# Mutating an antibody against ribosome hibernation promoting factor

The target is ribosome hibernation promoting factor from Planctomycetota.

Target sequence: MNVTVKSPHMEVTDSIREFVEGKVAKLPKYYDMIQSVDVILDMEADQAVVEIVVSAKRRNTFVATHRAEDLYASVDQCLHKITEQLRRHKDRVRDRQGPSHSELSGGGL

Starting antibody Fv, numbered sequentially along each chain: VH: EVQLVQSGAEVKKPGSSVKVSCKASGGTSRNYIISWVRQAPGQGLEWMGAIIRILGRANYAQKFQGRVTITADESTSTAYMELSSLRSEDTAVYYCARSNNLGLTLDYWGQGTLVTVSS VL: NFMLTQPHSVSESPGKTVTISCTRSSGEVRYPGVQWYQQRPGSAPTTVIYENKKRFSGVPDRFSGSIDSSSNSASLTISGLKTEDEADYYCQSWSGTGLRVVFGGGTKLTVL

Computed backbone of the complex, before any changes:
Amino acid sequence: MNVTVKSPHMEVTDSIREFVEGKVAKLPKYYDMIQSVDVILDMEADQAVVEIVVSAKRRNTFVATHRAEDLYASVDQCLHKITEQLRRHKDRVRDRQGPSHSELSGGGL
Amino acid sequence: EVQLVQSGAEVKKPGSSVKVSCKASGGTSRNYIISWVRQAPGQGLEWMGAIIRILGRANYAQKFQGRVTITADESTSTAYMELSSLRSEDTAVYYCARSNNLGLTLDYWGQGTLVTVSS
Amino acid sequence: NFMLTQPHSVSESPGKTVTISCTRSSGEVRYPGVQWYQQRPGSAPTTVIYENKKRFSGVPDRFSGSIDSSSNSASLTISGLKTEDEADYYCQSWSGTGLRVVFGGGTKLTVL
Repeated sequence: MNVTVKSPHMEVTDSIREFVEGKVAKLPKYYDMIQSVDVILDMEADQAVVEIVVSAKRRNTFVATHRAEDLYASVDQCLHKITEQLRRHKDRVRDRQGPSHSELSGGGL
Repeated sequence: EVQLVQSGAEVKKPGSSVKVSCKASGGTSRNYIISWVRQAPGQGLEWMGAIIRILGRANYAQKFQGRVTITADESTSTAYMELSSLRSEDTAVYYCARSNNLGLTLDYWGQGTLVTVSS
Repeated sequence: NFMLTQPHSVSESPGKTVTISCTRSSGEVRYPGVQWYQQRPGSAPTTVIYENKKRFSGVPDRFSGSIDSSSNSASLTISGLKTEDEADYYCQSWSGTGLRVVFGGGTKLTVL
């Protein structure tokens, strides 16, 4: 699993990178098909902005953003949003037993 | 290689305002955070506030909220700190310092500006 | 909201080793990291250590930084003390909230 931590405007310190990487390392417990995680950190004067993009096998992509005053709290909340998306995806895969909504969704979209 | 050059010493009366400038030169990035830090005679370093230079967005220490204004002029690579309603306890050396990272590591410091508040 | 606590003063003889502590009152000291600044009398501060243990450009390798997670503290260690090391030393960390910076109270190093 490849992890990238970057900021569009500033450098990311080793301390911040280590914190984020430690948190992201837990994501495979929720979904074992993850290939890469891209974390984008930015700072507004009074808020941290976090975006996390999870790329998984079979072209599955999960994206979350979060804003809060505390950078570390924003990372945690953004990861929570990601884990909820992974859980919902896993549940949808389990719901494919027997004829399903995919047969009814023909055309359009 | 990066240099921060501040405006010269000032003598002010109580109740007035002071505006200190900090011009950055050198380096390759224009994406700086400029912090302002003061030091009263015989005292430690006290953070006053900072600005994200390219965004023009500032944040202030609670102690100075309402009295301090930090601004930046991107075209001249200059940051400003204005402190109003001056008191004798505002007598200090005022420093600017730079960070180019999210961890707010202050890598370069200005030479300091002595502001003396006396009757 | 946290404090960084340093000893008020330390002293040691030339050629010896001194350690200056910086204890964080709440939250982990290792994240987001600790910086150390040297201020000689009449001069602006200069950066010595950043990101816990990295030496700033031009700083001699006798200056080192470390973290002790069990005491939630950072340390600046100066070996082979020289008389020019006599200065005030400040630790600093980011609050993790906005642009807010926290300084320790400073430590006066005397080289006798």

All structures and binding effects described here are computed predictions, not measurements.

## Light G96→R

Problem: Does light G96→R improve binding to the target?

Solution: No, a regression is predicted. In CDR-L3, light G96 makes a backbone hydrogen bond with target L71. The mutant has no reliably modelled pose, perhaps because this close approach leaves little room for a side chain. The template, meaning the best design so far, remains the starting antibody.

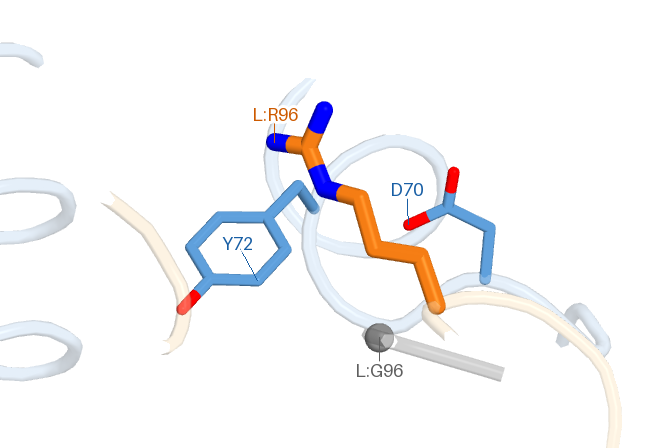
Light G96→R beside target D70 and Y72, with the old side chain gray, the new one orange and target residues blue. Throughout, dashed lines are the polar contacts of just the one model drawn; the text follows the consensus of the predictions, so the two can differ.

## Heavy N100→R

Problem: Is heavy N100→R worth making?

Solution: Probably not; binding is predicted to fall. Heavy N100 in CDR-H3 pairs backbone to backbone with target E11. Arginine might seem suited to a neighbouring glutamate, but the mutant cannot be placed with confidence.

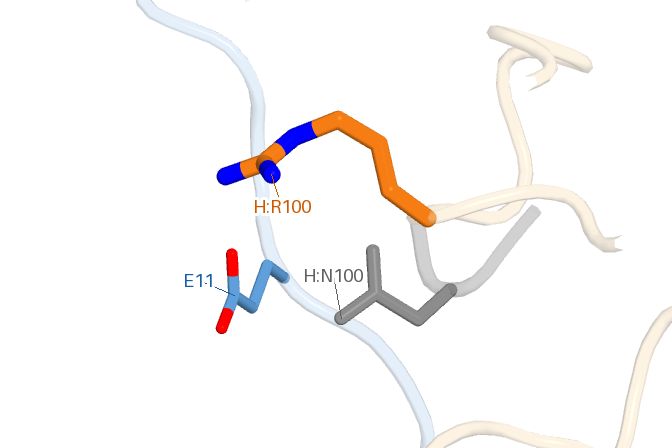
Heavy N100→R overlaid on the template's pose, near target E11.

## Light Y31→R + light G96→N + light T97→S

Problem: Is light Y31→R + light G96→N + light T97→S beneficial, detrimental or neutral?

Solution: Detrimental, by prediction. Light Y31 in CDR-L1 lies against target S15, E18 and F19, while light G96 bonds to target L71 and light T97 touches target E69. The mutant's pose is uncertain, and no single mutation can be blamed.

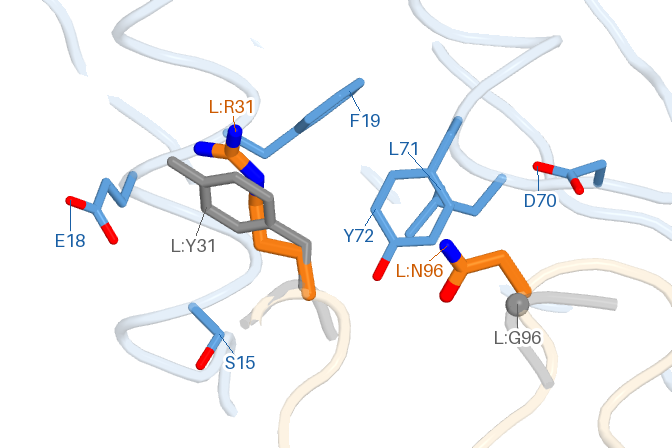
Light Y31→R + light G96→N overlaid on the template's pose, with target S15, E18, F19, D70, L71 and Y72.

## Heavy L102→Y

Problem: How does heavy L102→Y affect recognition of the target?

Solution: Recognition is expected to suffer. Heavy L102 in CDR-H3 nestles among target M10, L41 and M43 and bonds to the backbone of target E11. No dependable pose emerges with tyrosine, which may be too large and polar for this hydrophobic patch.

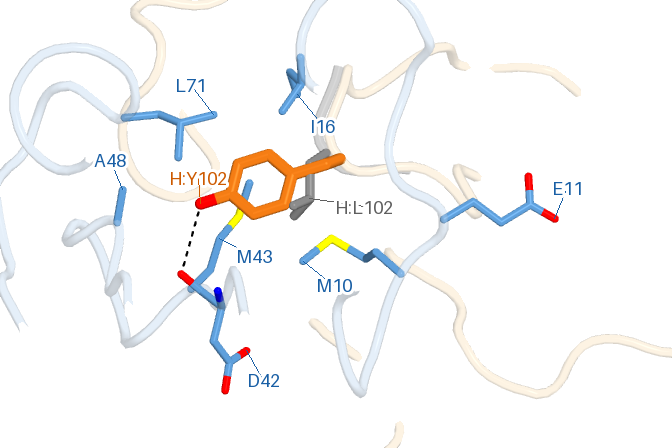
Heavy L102→Y among target residues including M10, E11, I16 and M43.

## Heavy N100→D

Problem: Does heavy N100→D represent an improvement?

Solution: No; predicted binding is about the same, so the template stays. The backbone bond to target E11 gives way to glancing contact with target M10 and E11. Heavy R57 also loses its salt bridge to target E44, and light L99 its packing against target M43. The contacts do not explain why these losses are tolerated.

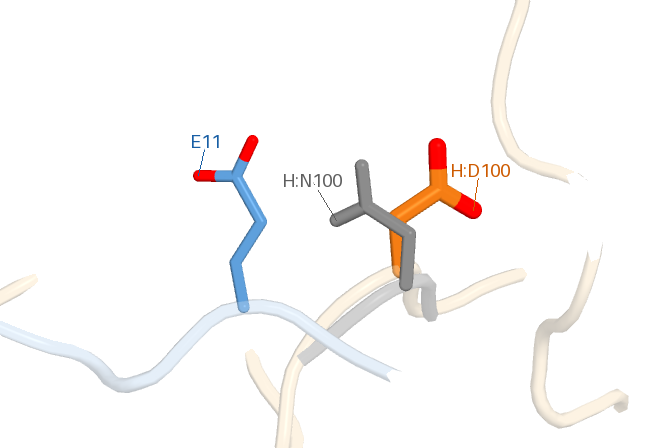
Heavy N100→D beside target E11.

## Light G98→R

Problem: Would light G98→R be worthwhile?

Solution: Probably not; weaker binding is predicted. Light G98 in CDR-L3 shares a backbone hydrogen bond with target E69. Although the neighbourhood is acidic, arginine gives no trustworthy pose on this template.

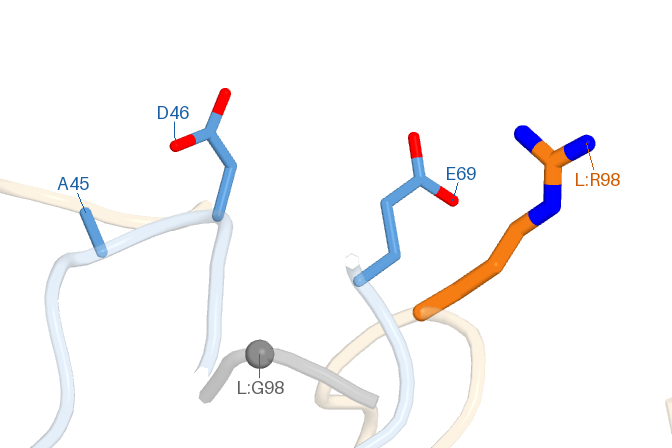
Light G98→R overlaid on the template's pose, near target A45, D46 and E69.

## Heavy N31→H + light W94→E + light T97→N

Problem: Which label fits heavy N31→H + light W94→E + light T97→N: beneficial, detrimental or neutral?

Solution: Detrimental, as modelled. Heavy N31 in CDR-H1 bonds to target H9, light W94 covers target I16, M43 and L71, and light T97 meets target E69. The mutant's placement is unresolved. Charge on a hydrophobic surface is a plausible cause, though the mutations are not separated here.

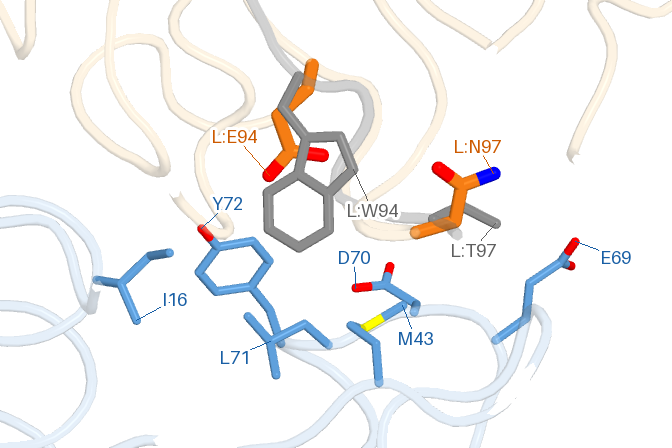
Light W94→E + light T97→N with target I16, M43, E69, D70, L71 and Y72.

## Heavy L55→R

Problem: What does heavy L55→R do to recognition?

Solution: Predicted recognition improves. Leucine at this CDR-H2 position only grazes target M43, whereas arginine forms a salt bridge with target D42. That pairing may outweigh light Y31's lost packing against target E18. This mutant becomes the template.

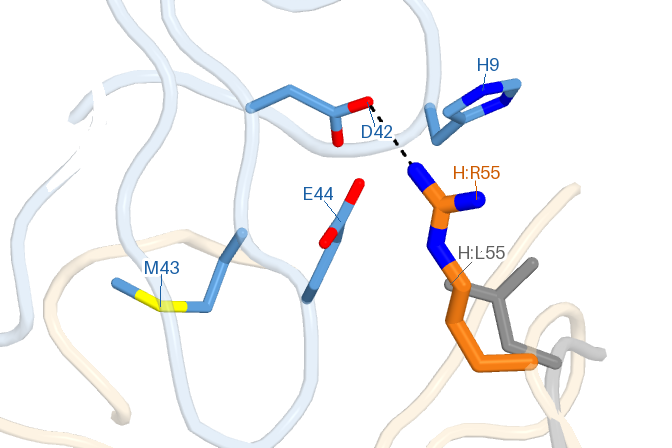
Heavy L55→R with target H9, D42, M43 and E44.

## Heavy N101→S + light F56→R + light G98→R

Problem: Does heavy N101→S + light F56→R + light G98→R improve binding?

Solution: Yes, an improvement is predicted, and all three join the template. Heavy S101 in CDR-H3 keeps contact with target E11 but drops T13. Neither residue at light 56 in CDR-L2 steadily touches the target. Light G98 by now only skims the surface, while arginine forms salt bridges with target D46 and E69 and a backbone bond with the latter.

Since light G98→R alone fares worse on the starting antibody, its effect may depend on the other mutations. None earns sole credit.

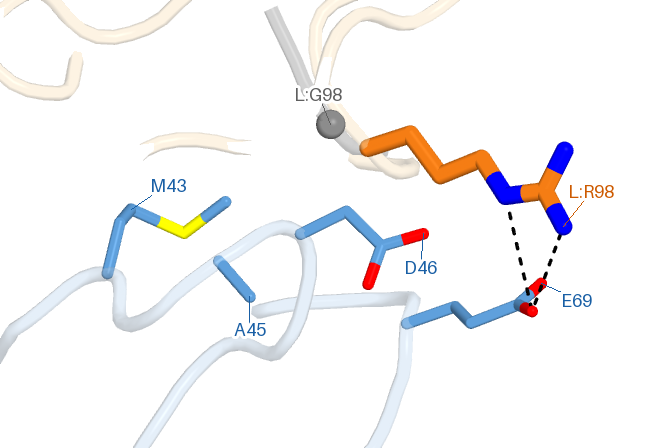
Light G98→R with target M43, A45, D46 and E69.

## Light L99→E

Problem: Is light L99→E worth adding?

Solution: Probably not; binding is predicted to fall sharply. Light L99 in CDR-L3 merely brushes target M43, yet glutamate leaves no convincing pose. Negative charge may be unwelcome beside this methionine and the target's nearby acids.

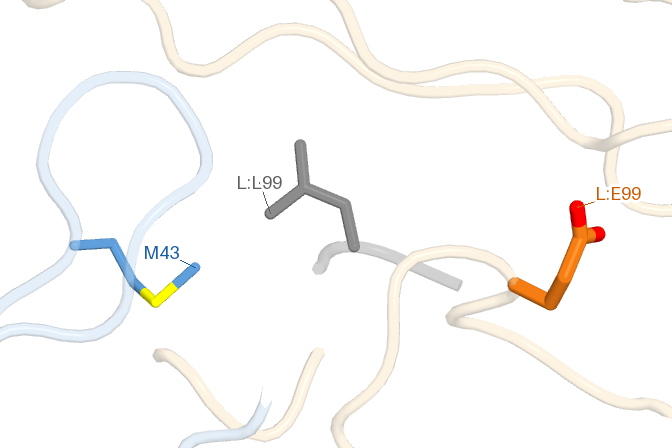
Light L99→E overlaid on the template's pose, beside target M43.

## Heavy R55→V

Problem: Is heavy R55→V beneficial, detrimental or neutral?

Solution: Detrimental, the prediction says. In this template heavy R55 only grazes target A45. Valine packs against that alanine, but light R98 loses its backbone bond to target E69. Arginine outperforms both leucine and valine, perhaps because its charge suits the acidic surroundings even without a lasting salt bridge.

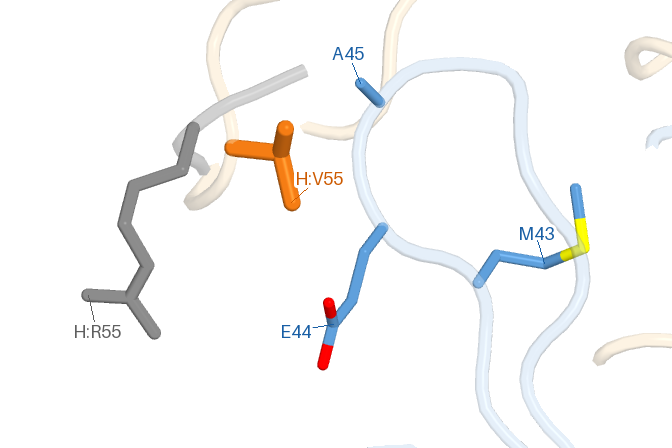
Heavy R55→V with target M43, E44 and A45.

## Heavy S101→H

Problem: How does recognition respond to heavy S101→H?

Solution: It is predicted to suffer. Serine touches target E11, and histidine reaches target T13 as well. However, light R98 loses its salt bridge to target D46 and its backbone bond to target E69. The larger side chain may shift how the antibody sits.

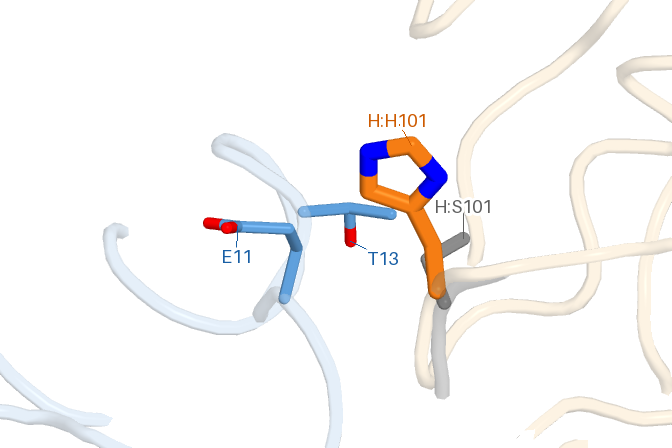
Heavy S101→H beside target E11 and T13.

## Light G96→N

Problem: Is light G96→N alone an improvement?

Solution: No, a large regression is predicted. Glycine bonds to the backbone of target L71, whereas the mutant finds no reliable pose. With arginine also faring poorly, the loop probably needs glycine's small size or backbone flexibility.

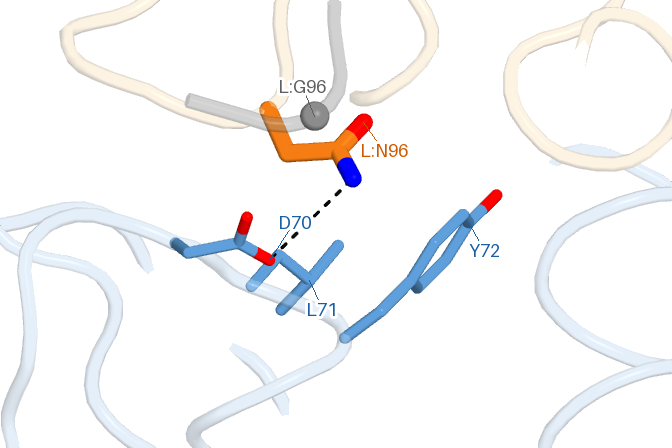
Light G96→N with target D70, L71 and Y72.

## Light P32→F

Problem: Would light P32→F be worth making?

Solution: Probably, yes. A large gain in binding is predicted. Proline in CDR-L1 touches target Y72 and bonds through its backbone to target S15. Phenylalanine keeps only the tyrosine contact, but light Y31 gains a backbone hydrogen bond to target Y72, and light W94 now packs against it too.

This aromatic cluster may explain the gain, which comes despite light R98 losing its bridge to target D46 and backbone bond to target E69. The mutant becomes the template.

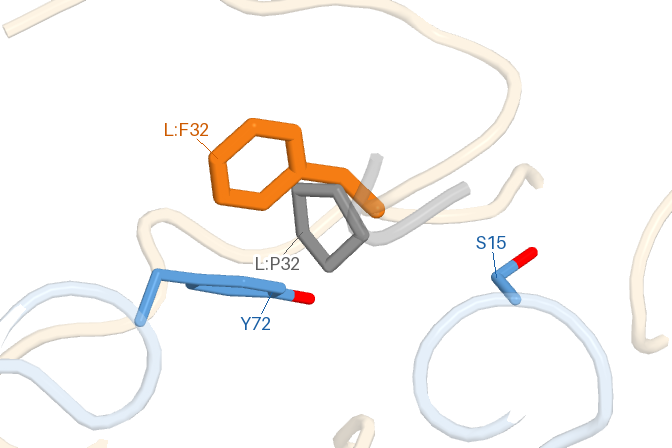
Light P32→F beside target S15 and Y72.

## Light F32→R + light E51→L + light R98→W

Problem: Is light F32→R + light E51→L + light R98→W best called beneficial, detrimental or neutral?

Solution: Detrimental, as computed. Light R32 still touches target Y72. Light L51 in CDR-L2 stays against target T13, shedding both a like-charge encounter and a hydrogen bond with target D14. Light W98 trades target E69 for M43, A45 and D46. Meanwhile heavy N100 loses its bond to target E11, and heavy L102 its contact with target L41. The cost cannot be assigned to one mutation.

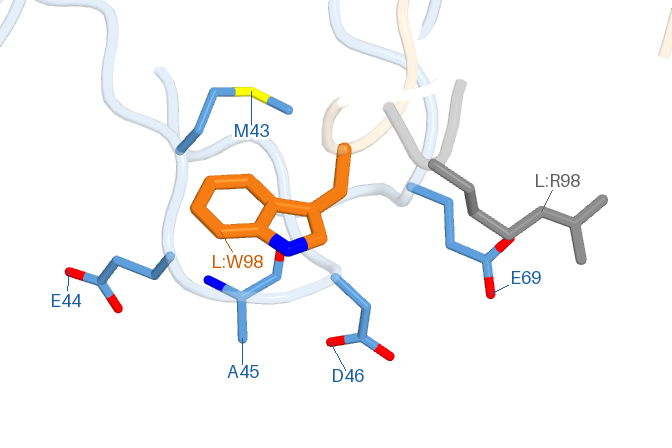
Light R98→W with target M43, E44, A45, D46 and E69.

## Light W94→E

Problem: What effect does light W94→E alone have on recognition?

Solution: Predicted recognition suffers greatly. Tryptophan in CDR-L3 rests against target L71 and Y72 and hydrogen-bonds to the latter. Glutamate keeps a hydrogen bond but loses the packing, suggesting that the broad ring is what matters. Light T97 also leaves target E69, and a new salt bridge from heavy R57 to target D46 does not compensate.

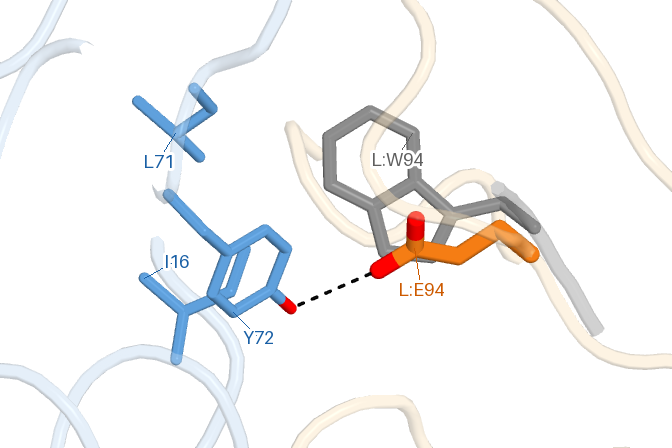
Light W94→E with target I16, L71 and Y72.

## What this target wants from a binder

The best design carries heavy L55→R + heavy N101→S + light P32→F + light F56→R + light G98→R and is predicted to bind far better than the starting antibody.

Final sequence: VH: EVQLVQSGAEVKKPGSSVKVSCKASGGTSRNYIISWVRQAPGQGLEWMGAIIRIRGRANYAQKFQGRVTITADESTSTAYMELSSLRSEDTAVYYCARSNSLGLTLDYWGQGTLVTVSS VL: NFMLTQPHSVSESPGKTVTISCTRSSGEVRYFGVQWYQQRPGSAPTTVIYENKKRRSGVPDRFSGSIDSSSNSASLTISGLKTEDEADYYCQSWSGTRLRVVFGGGTKLTVL

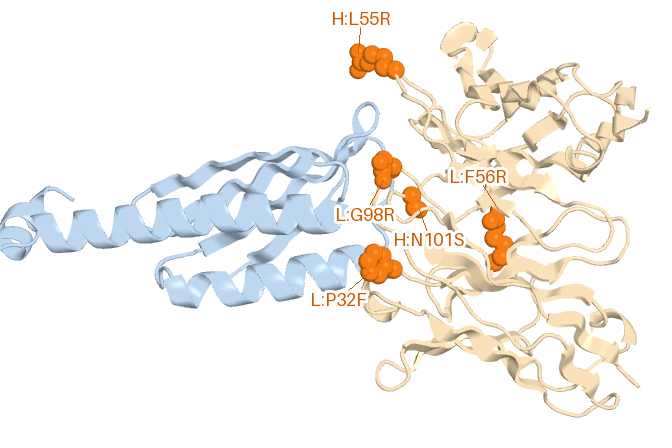
The final complex, with the target pale blue, the binder pale orange and side chains that differ from the start as orange spheres.

The predictions favor aromatic side chains at light 32 and 94 around target Y72, glycine at light 96 against target L71, and leucine at heavy 102 among target M10, L41 and M43. Backbone bonds from heavy 100 and 102 hold target E11. Near the target's acidic residues, they favor arginine at heavy 55, while arginine at light 98 succeeds only in combination, alongside serine at heavy 101 and arginine at light 56.

They disfavor glutamate at light 94 or 99, the side chains tried at light 96, and bulkier replacements at heavy 100 to 102. Positive charge appears to help only at particular sites, and is best added where it leaves the hydrophobic packing and close backbone contacts intact.